User: The target is the chemotaxis protein CheW from Pyxidicoccus: MSVESTRQYLTHHICGERYALPLSRAREVLRYVPVTPVPGVPPSVRGVIHVRGRVVPVVDLAVRFGRPAHEPTPWTCFVLVEVDVEGEPAMLGMMVDSVDSVVELAAGDVLPPPPFGTAIRTEFLLGMSRHGDGILLLLDVDRVLAHHELMALGGLSAIEPGTQSASGPEKSASGDTPA

The starting minibinder is: RRVSFLFSSDNSLFRFEDYPVFAERLDGDRFRIRFEKEDGTEVTLDPDEVKVTALPDGRYILTFDEDVVLRR

Modelled complex:
Amino acid sequence: MSVESTRQYLTHHICGERYALPLSRAREVLRYVPVTPVPGVPPSVRGVIHVRGRVVPVVDLAVRFGRPAHEPTPWTCFVLVEVDVEGEPAMLGMMVDSVDSVVELAAGDVLPPPPFGTAIRTEFLLGMSRHGDGILLLLDVDRVLAHHELMALGGLSAIEPGTQSASGPEKSASGDTPA
Amino acid sequence: RRVSFLFSSDNSLFRFEDYPVFAERLDGDRFRIRFEKEDGTEVTLDPDEVKVTALPDGRYILTFDEDVVLRR
Repeated sequence: MSVESTRQYLTHHICGERYALPLSRAREVLRYVPVTPVPGVPPSVRGVIHVRGRVVPVVDLAVRFGRPAHEPTPWTCFVLVEVDVEGEPAMLGMMVDSVDSVVELAAGDVLPPPPFGTAIRTEFLLGMSRHGDGILLLLDVDRVLAHHELMALGGLSAIEPGTQSASGPEKSASGDTPA
Repeated sequence: RRVSFLFSSDNSLFRFEDYPVFAERLDGDRFRIRFEKEDGTEVTLDPDEVKVTALPDGRYILTFDEDVVLRR
């Protein structure tokens, strides 16, 4: 058979359009929970959620794609992905309209995005593919965020609520950090 | 005809034909899948109606025949 085998993708919807990302990039899919707002972050960063004691920042991809932030629905999910922030891994939650199925795509069926119809999204994409009666836009999770959004996420992702002794200077014995 | 979903945690929710799909892990590598149709009807797939594929990273892909759900 072909040396280039199929690759699995997790399909989802963002702003009514069908997207997919490589299954290996989707660490976890979670149902919507209310997002805790955090001041001073870029508009696409909705805040944080708590996942098994870890703080995970959440990005609203509708806002990143230039659309208004949407009210969550019963379909709303977070797709947890790991991205690289200045050489350090960081976990983020991608807020999506829904998560659908896992599909397999052959490498030869992945095409470049067309030069028309999706110009503002081309920089966010690995490519496109046909699936069923429509197309899938293959999302590049490493490119969907601007540099300043990545830096903000790196700061939020480093927070571990259960880790009190791990804070930088270990002068906790004297203890006093002014606010 | 066959539909596959990623199971990665207790809180997995998927969309199938505009129905929410919930997956619950049972003992071992067996799963129960529950659908809530528009009219409020619940459909449940027993574990022997669900093909389970374990991934190397400890996640699962759950596969079933969509016709079984659509007929119920």

How does it sit?

Expert: The structures, like every gain, loss or neutral result here, are computed rather than measured. Binder S4, R15 and N11 form backbone hydrogen bonds with target V102, V99 and R31, respectively. Binder L13, R15 and P20 gather around target W75, while binder L6 and I61 rest against target L23. Binder S8 and S9 engage target E28 and V29, and binder R59 hydrogen-bonds to the backbone of target L23 and A26.

User: What does F5R do to the binder?

Expert: Predicted affinity decreases sharply. F5, on the first strand, lies against target D100 and S101, but the variant has no reliable pose. Although arginine might seem a good partner for aspartate, this position may need a nonpolar side chain.

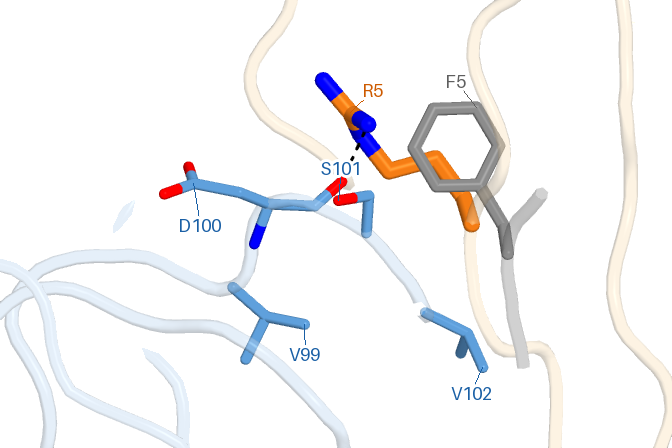
F5R near target D100, S101 and V102, with the old side chain gray, the new one orange and target residues blue. Dashes in these pictures mark polar contacts in a single prediction; the text goes by what most predictions agree on, which may be fewer bonds.

User: What about S8I/S12Y/D18N?

Expert: This is expected to hurt badly. Among these loop residues, S8 touches target E28 and hydrogen-bonds to the backbone of target V29, while S12 and D18 only graze CheW. The variant cannot be placed confidently. Larger side chains may crowd the loop, but no single change can be blamed.

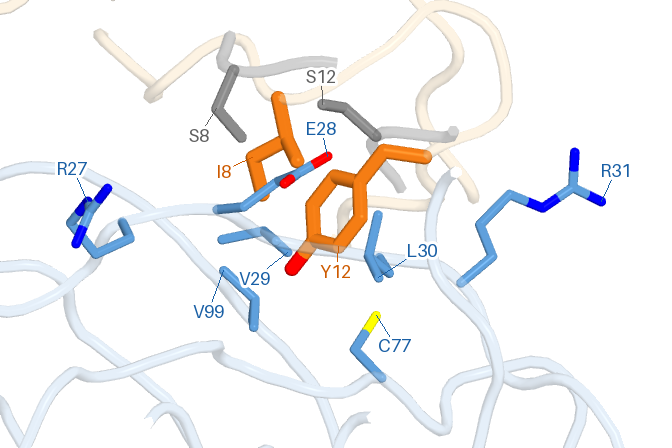
S8I and S12Y, laid onto the parent's pose, near target E28, V29 and R31.

User: And R15Y?

Expert: There is a large decrease in predicted affinity. R15, on the second strand, lies along target W75 and S98 and pairs its backbone with target V99. With tyrosine, no dependable pose emerges, perhaps because a rigid ring fits this space poorly.

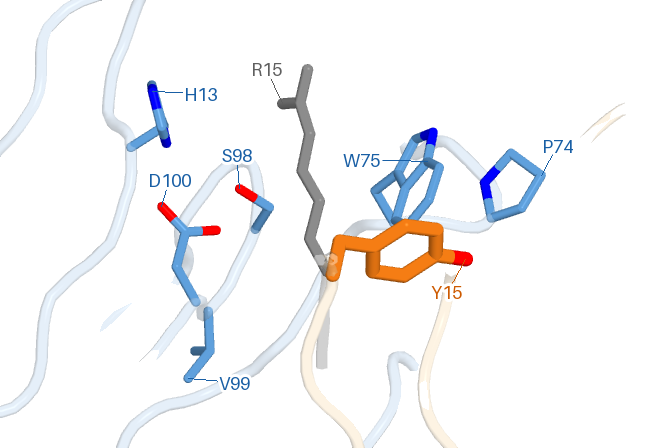
R15Y, laid onto the parent's pose, near target W75, S98 and V99.

User: How does L13V fare?

Expert: Predicted affinity is about the same, so the parent stays. Loop residue L13 touches target R31 and W75. The shorter valine reaches only the arginine, and binder S9 loses its hydrogen bond to target V29. Both losses appear tolerable.

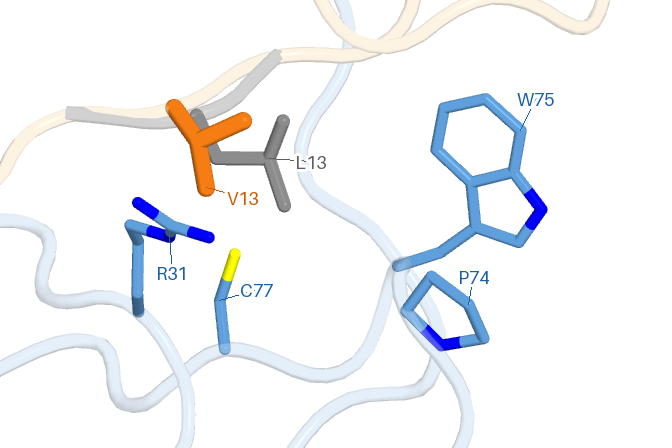
L13V near target R31, W75 and C77.

User: What happens with P20D?

Expert: It is expected to hurt greatly. P20, on the third strand, rests against target W75, and the variant lacks a convincing pose. A charged carboxylate is probably a poor replacement for a nonpolar ring beside tryptophan.

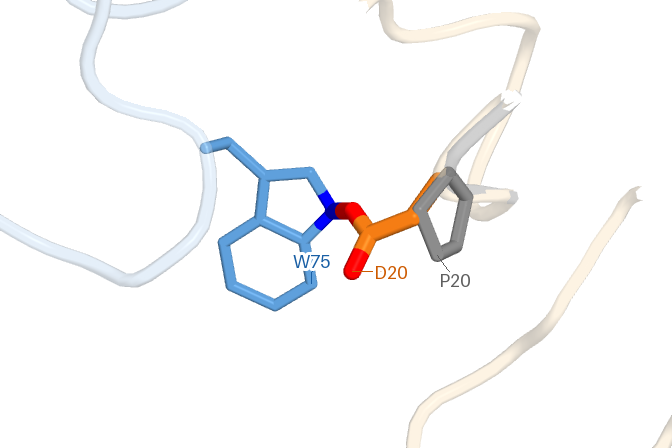
P20D beside target W75.

User: And F5I?

Expert: Predicted affinity increases, and this variant becomes the parent. Where phenylalanine lies against target D100 and S101, isoleucine only brushes target D100 and V102. Binder S4 now nestles against target V102, and binder S12 gains a hydrogen bond to the backbone of target V29. Binder S9 loses its bond to that backbone, and binder L6 loses target L10. Isoleucine is nonpolar and favors strands, so it may help by shaping the strand more than by direct contact.

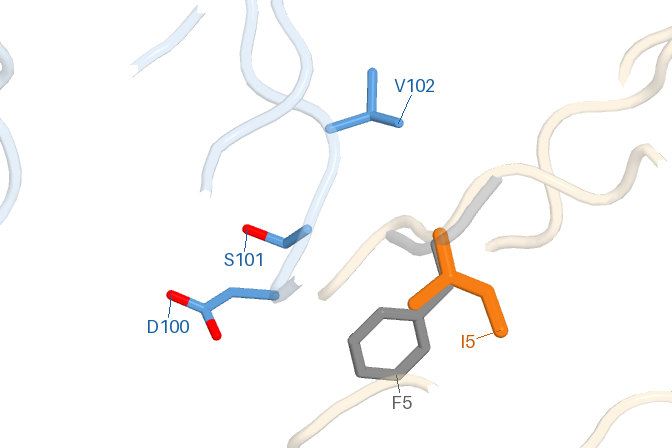
F5I near target D100, S101 and V102.

User: What does L6S/S8A/L13D do?

Expert: Predicted affinity decreases. In the parent, L6 meets target L23, S8 engages target E28 and V29, and L13 lies among target R31, W75 and C77. None of the replacements keeps a steady contact, and the binder sits differently. Losing hydrophobic side chains and a hydroxyl plausibly explains this, though their effects cannot be separated.

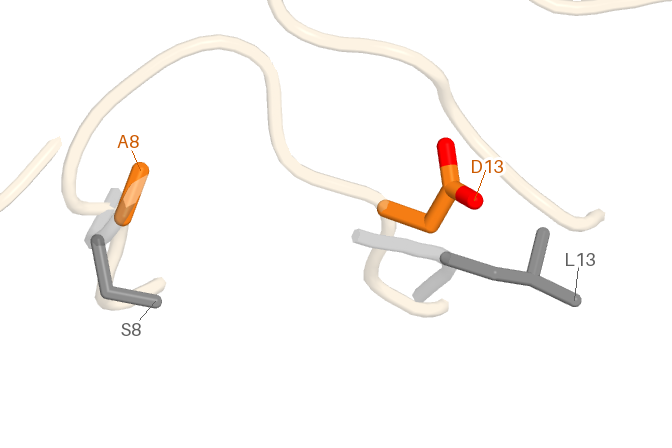
L13D and S8A, with the parent laid onto the new pose and no target residue near enough to draw.

User: How about S4T/I5L/R15M?

Expert: These changes are expected to hurt severely. The parent's S4 and R15 pair with the backbone of target V102 and V99, while I5 makes only glancing contact. The variant has no reliable pose. Even modest changes may together disturb strand pairing, but the cause is unresolved.

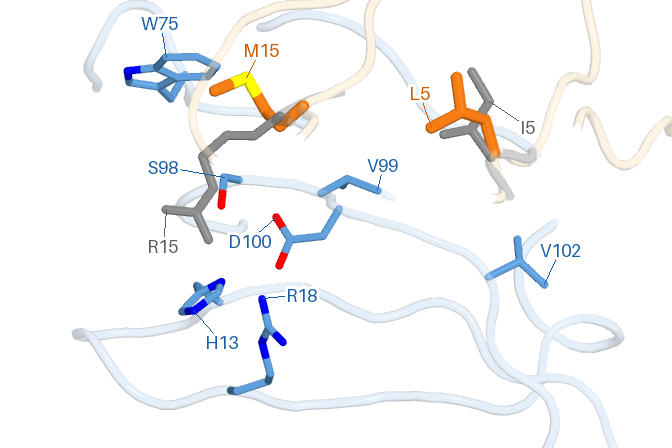
R15M and I5L, laid onto the parent's pose, near target W75, V99, D100 and V102.

User: And F7Y/N11D/P20L?

Expert: This combination is expected to help, and it becomes the parent, carrying F5I along. L20 keeps proline's contact with target W75 and also reaches target P74. In the binder's loop, D11 retains the backbone pairing with target R31 and adds another backbone-mediated hydrogen bond to it. Binder position 7 has no steady contact before or after. Binder S4 loses its packing against target V102, and binder S9 its hydrogen bond to target E28. Broader nonpolar contact and an acid near arginine may outweigh those losses, but no change is isolated.

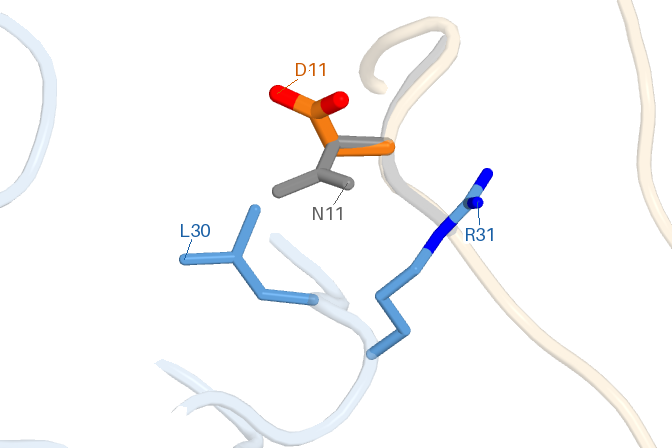
N11D near target L30 and R31.

User: What does E38I do?

Expert: Predicted affinity hardly moves, and the change is not kept. Loop residue E38 skims target P74 and W75, whereas isoleucine settles against the proline. That extra contact seems to add little.

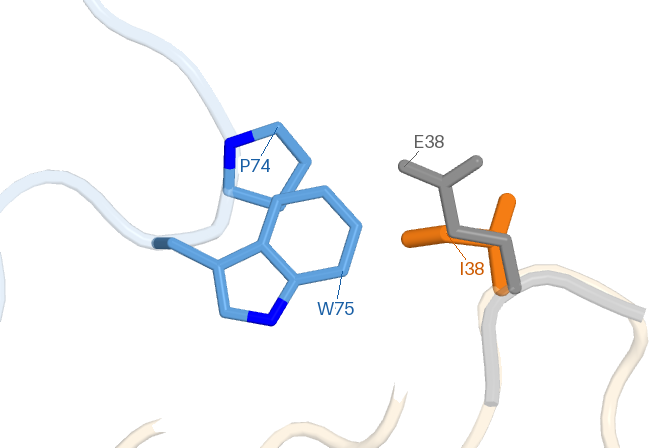
E38I near target P74 and W75.

User: What about S4H/L13M/R59F?

Expert: Predicted affinity decreases steeply. H4 keeps the backbone bond to target V102 and adds packing there, and M13 keeps leucine's partners. F59 leans on target R27 but loses arginine's hydrogen bonds to target L23 and A26, and binder S12 stops packing against target V29. Phenylalanine's side chain cannot donate hydrogen bonds, which makes R59F a suspect, though an unproven one.

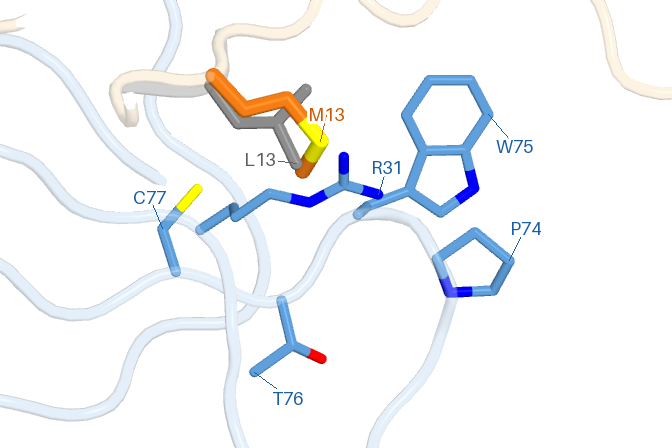
L13M near target R31, W75 and C77.

User: And S4W/D18S/R59Q?

Expert: This is expected to hurt a great deal. In the parent, S4 pairs with target V102, D18 brushes target W75, and R59 bonds to target L23 and A26. The variant's placement is uncertain. Tryptophan's bulk or glutamine's shorter reach could contribute.

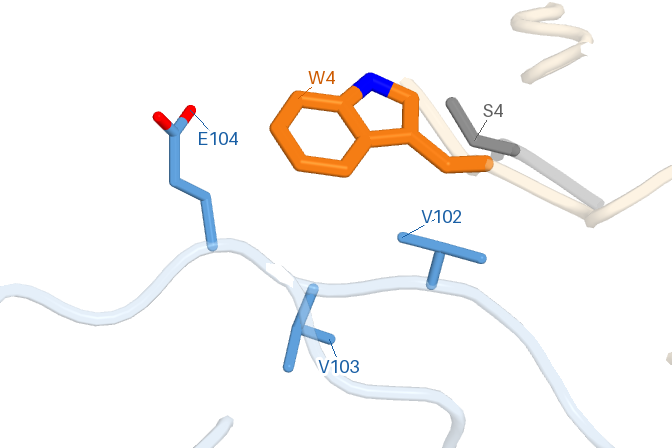
S4W near target V102, V103 and E104.

User: How does L13F/E38R/K51T fare?

Expert: Predicted affinity is essentially unchanged, so the parent stays. F13 keeps leucine's contacts and adds a backbone bond to target V29. R38 rests on target P74, and binder position 51 still has no steady contact. Binder S8 and S9 gain hydrogen bonds to target R27 and E28, and binder D11 forms a salt bridge with target R52. However, binder S8 and S12 lose their bonds to target V29, and D11 its backbone pairing with target R31. The trades seem to cancel.

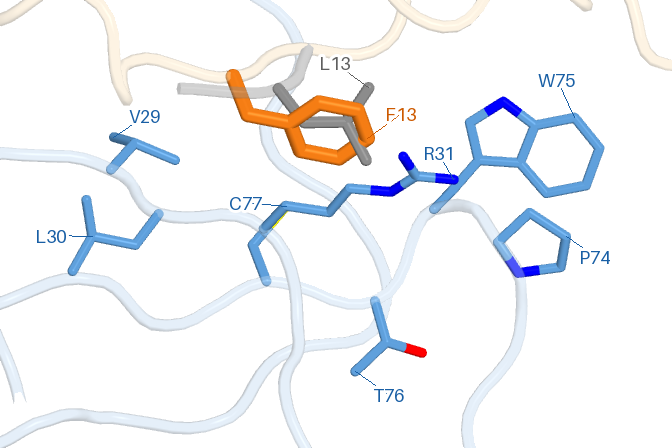
L13F near target V29, R31, W75 and C77.

User: What happens with L13V/R15N/R59N?

Expert: The expected effect is neutral, and the changes are not kept. V13 holds target R31 but loses target W75 and C77. N15 loses target S98, yet keeps the pairing with target V99, still touches target W75, and hydrogen-bonds to it and to target D100. N59 bonds to the target backbone at R27 instead of L23 and A26, and binder L6 regains target L10. The new hydrogen bonds may compensate for the missing arginines.

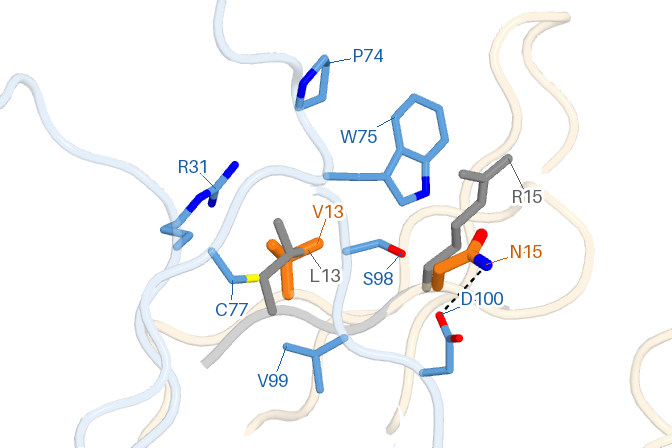
L13V and R15N near target R31, W75, V99 and D100.

User: And L13F alone?

Expert: Predicted affinity stays level, and the parent stands. Like leucine, F13 touches target R31, W75 and C77. It again gains a backbone bond to target V29, while binder S8 and S12 lose their bonds there and binder D11 loses its pairing with target R31. Binder S8 and R59 gain bonds to the backbone of target R27. Phenylalanine alone thus appears to rearrange the loop without net benefit.

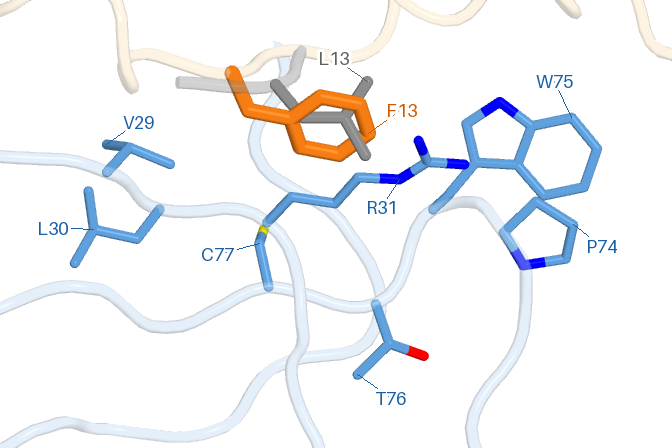
L13F beside target V29, R31, W75 and C77.

User: Which design is best overall, and what does CheW want from a binder?

Expert: F5I/F7Y/N11D/P20L is best, with a large increase in predicted affinity over the start: RRVSILYSSDDSLFRFEDYLVFAERLDGDRFRIRFEKEDGTEVTLDPDEVKVTALPDGRYILTFDEDVVLRR

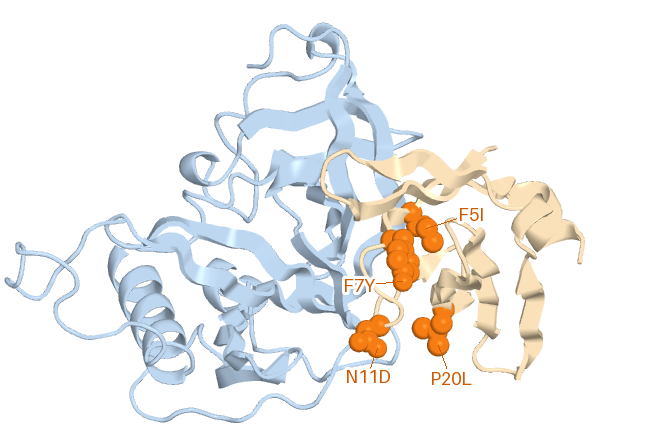
The final complex, with the target pale blue, the binder pale orange and side chains that differ from the start as orange spheres.

The predictions favor backbone pairing from binder positions 4, 11 and 15 to target V102, R31 and V99, supported by nonpolar contacts: binder L6 on target L23, binder F14 on target V29 and V99, and binder L13 and L20 around target W75.

On the binder, they favor isoleucine at 5, and Y7, D11 and L20 as a set. Position 13 accepts leucine, valine or phenylalanine. Hydrogen-bond donors suit 15 and 59, either arginine or, in one combination, asparagine. Serines at 4 and 8 look worth keeping, though that evidence comes only from combined changes. The clearest things to avoid are arginine at 5, tyrosine at 15 and aspartate at 20.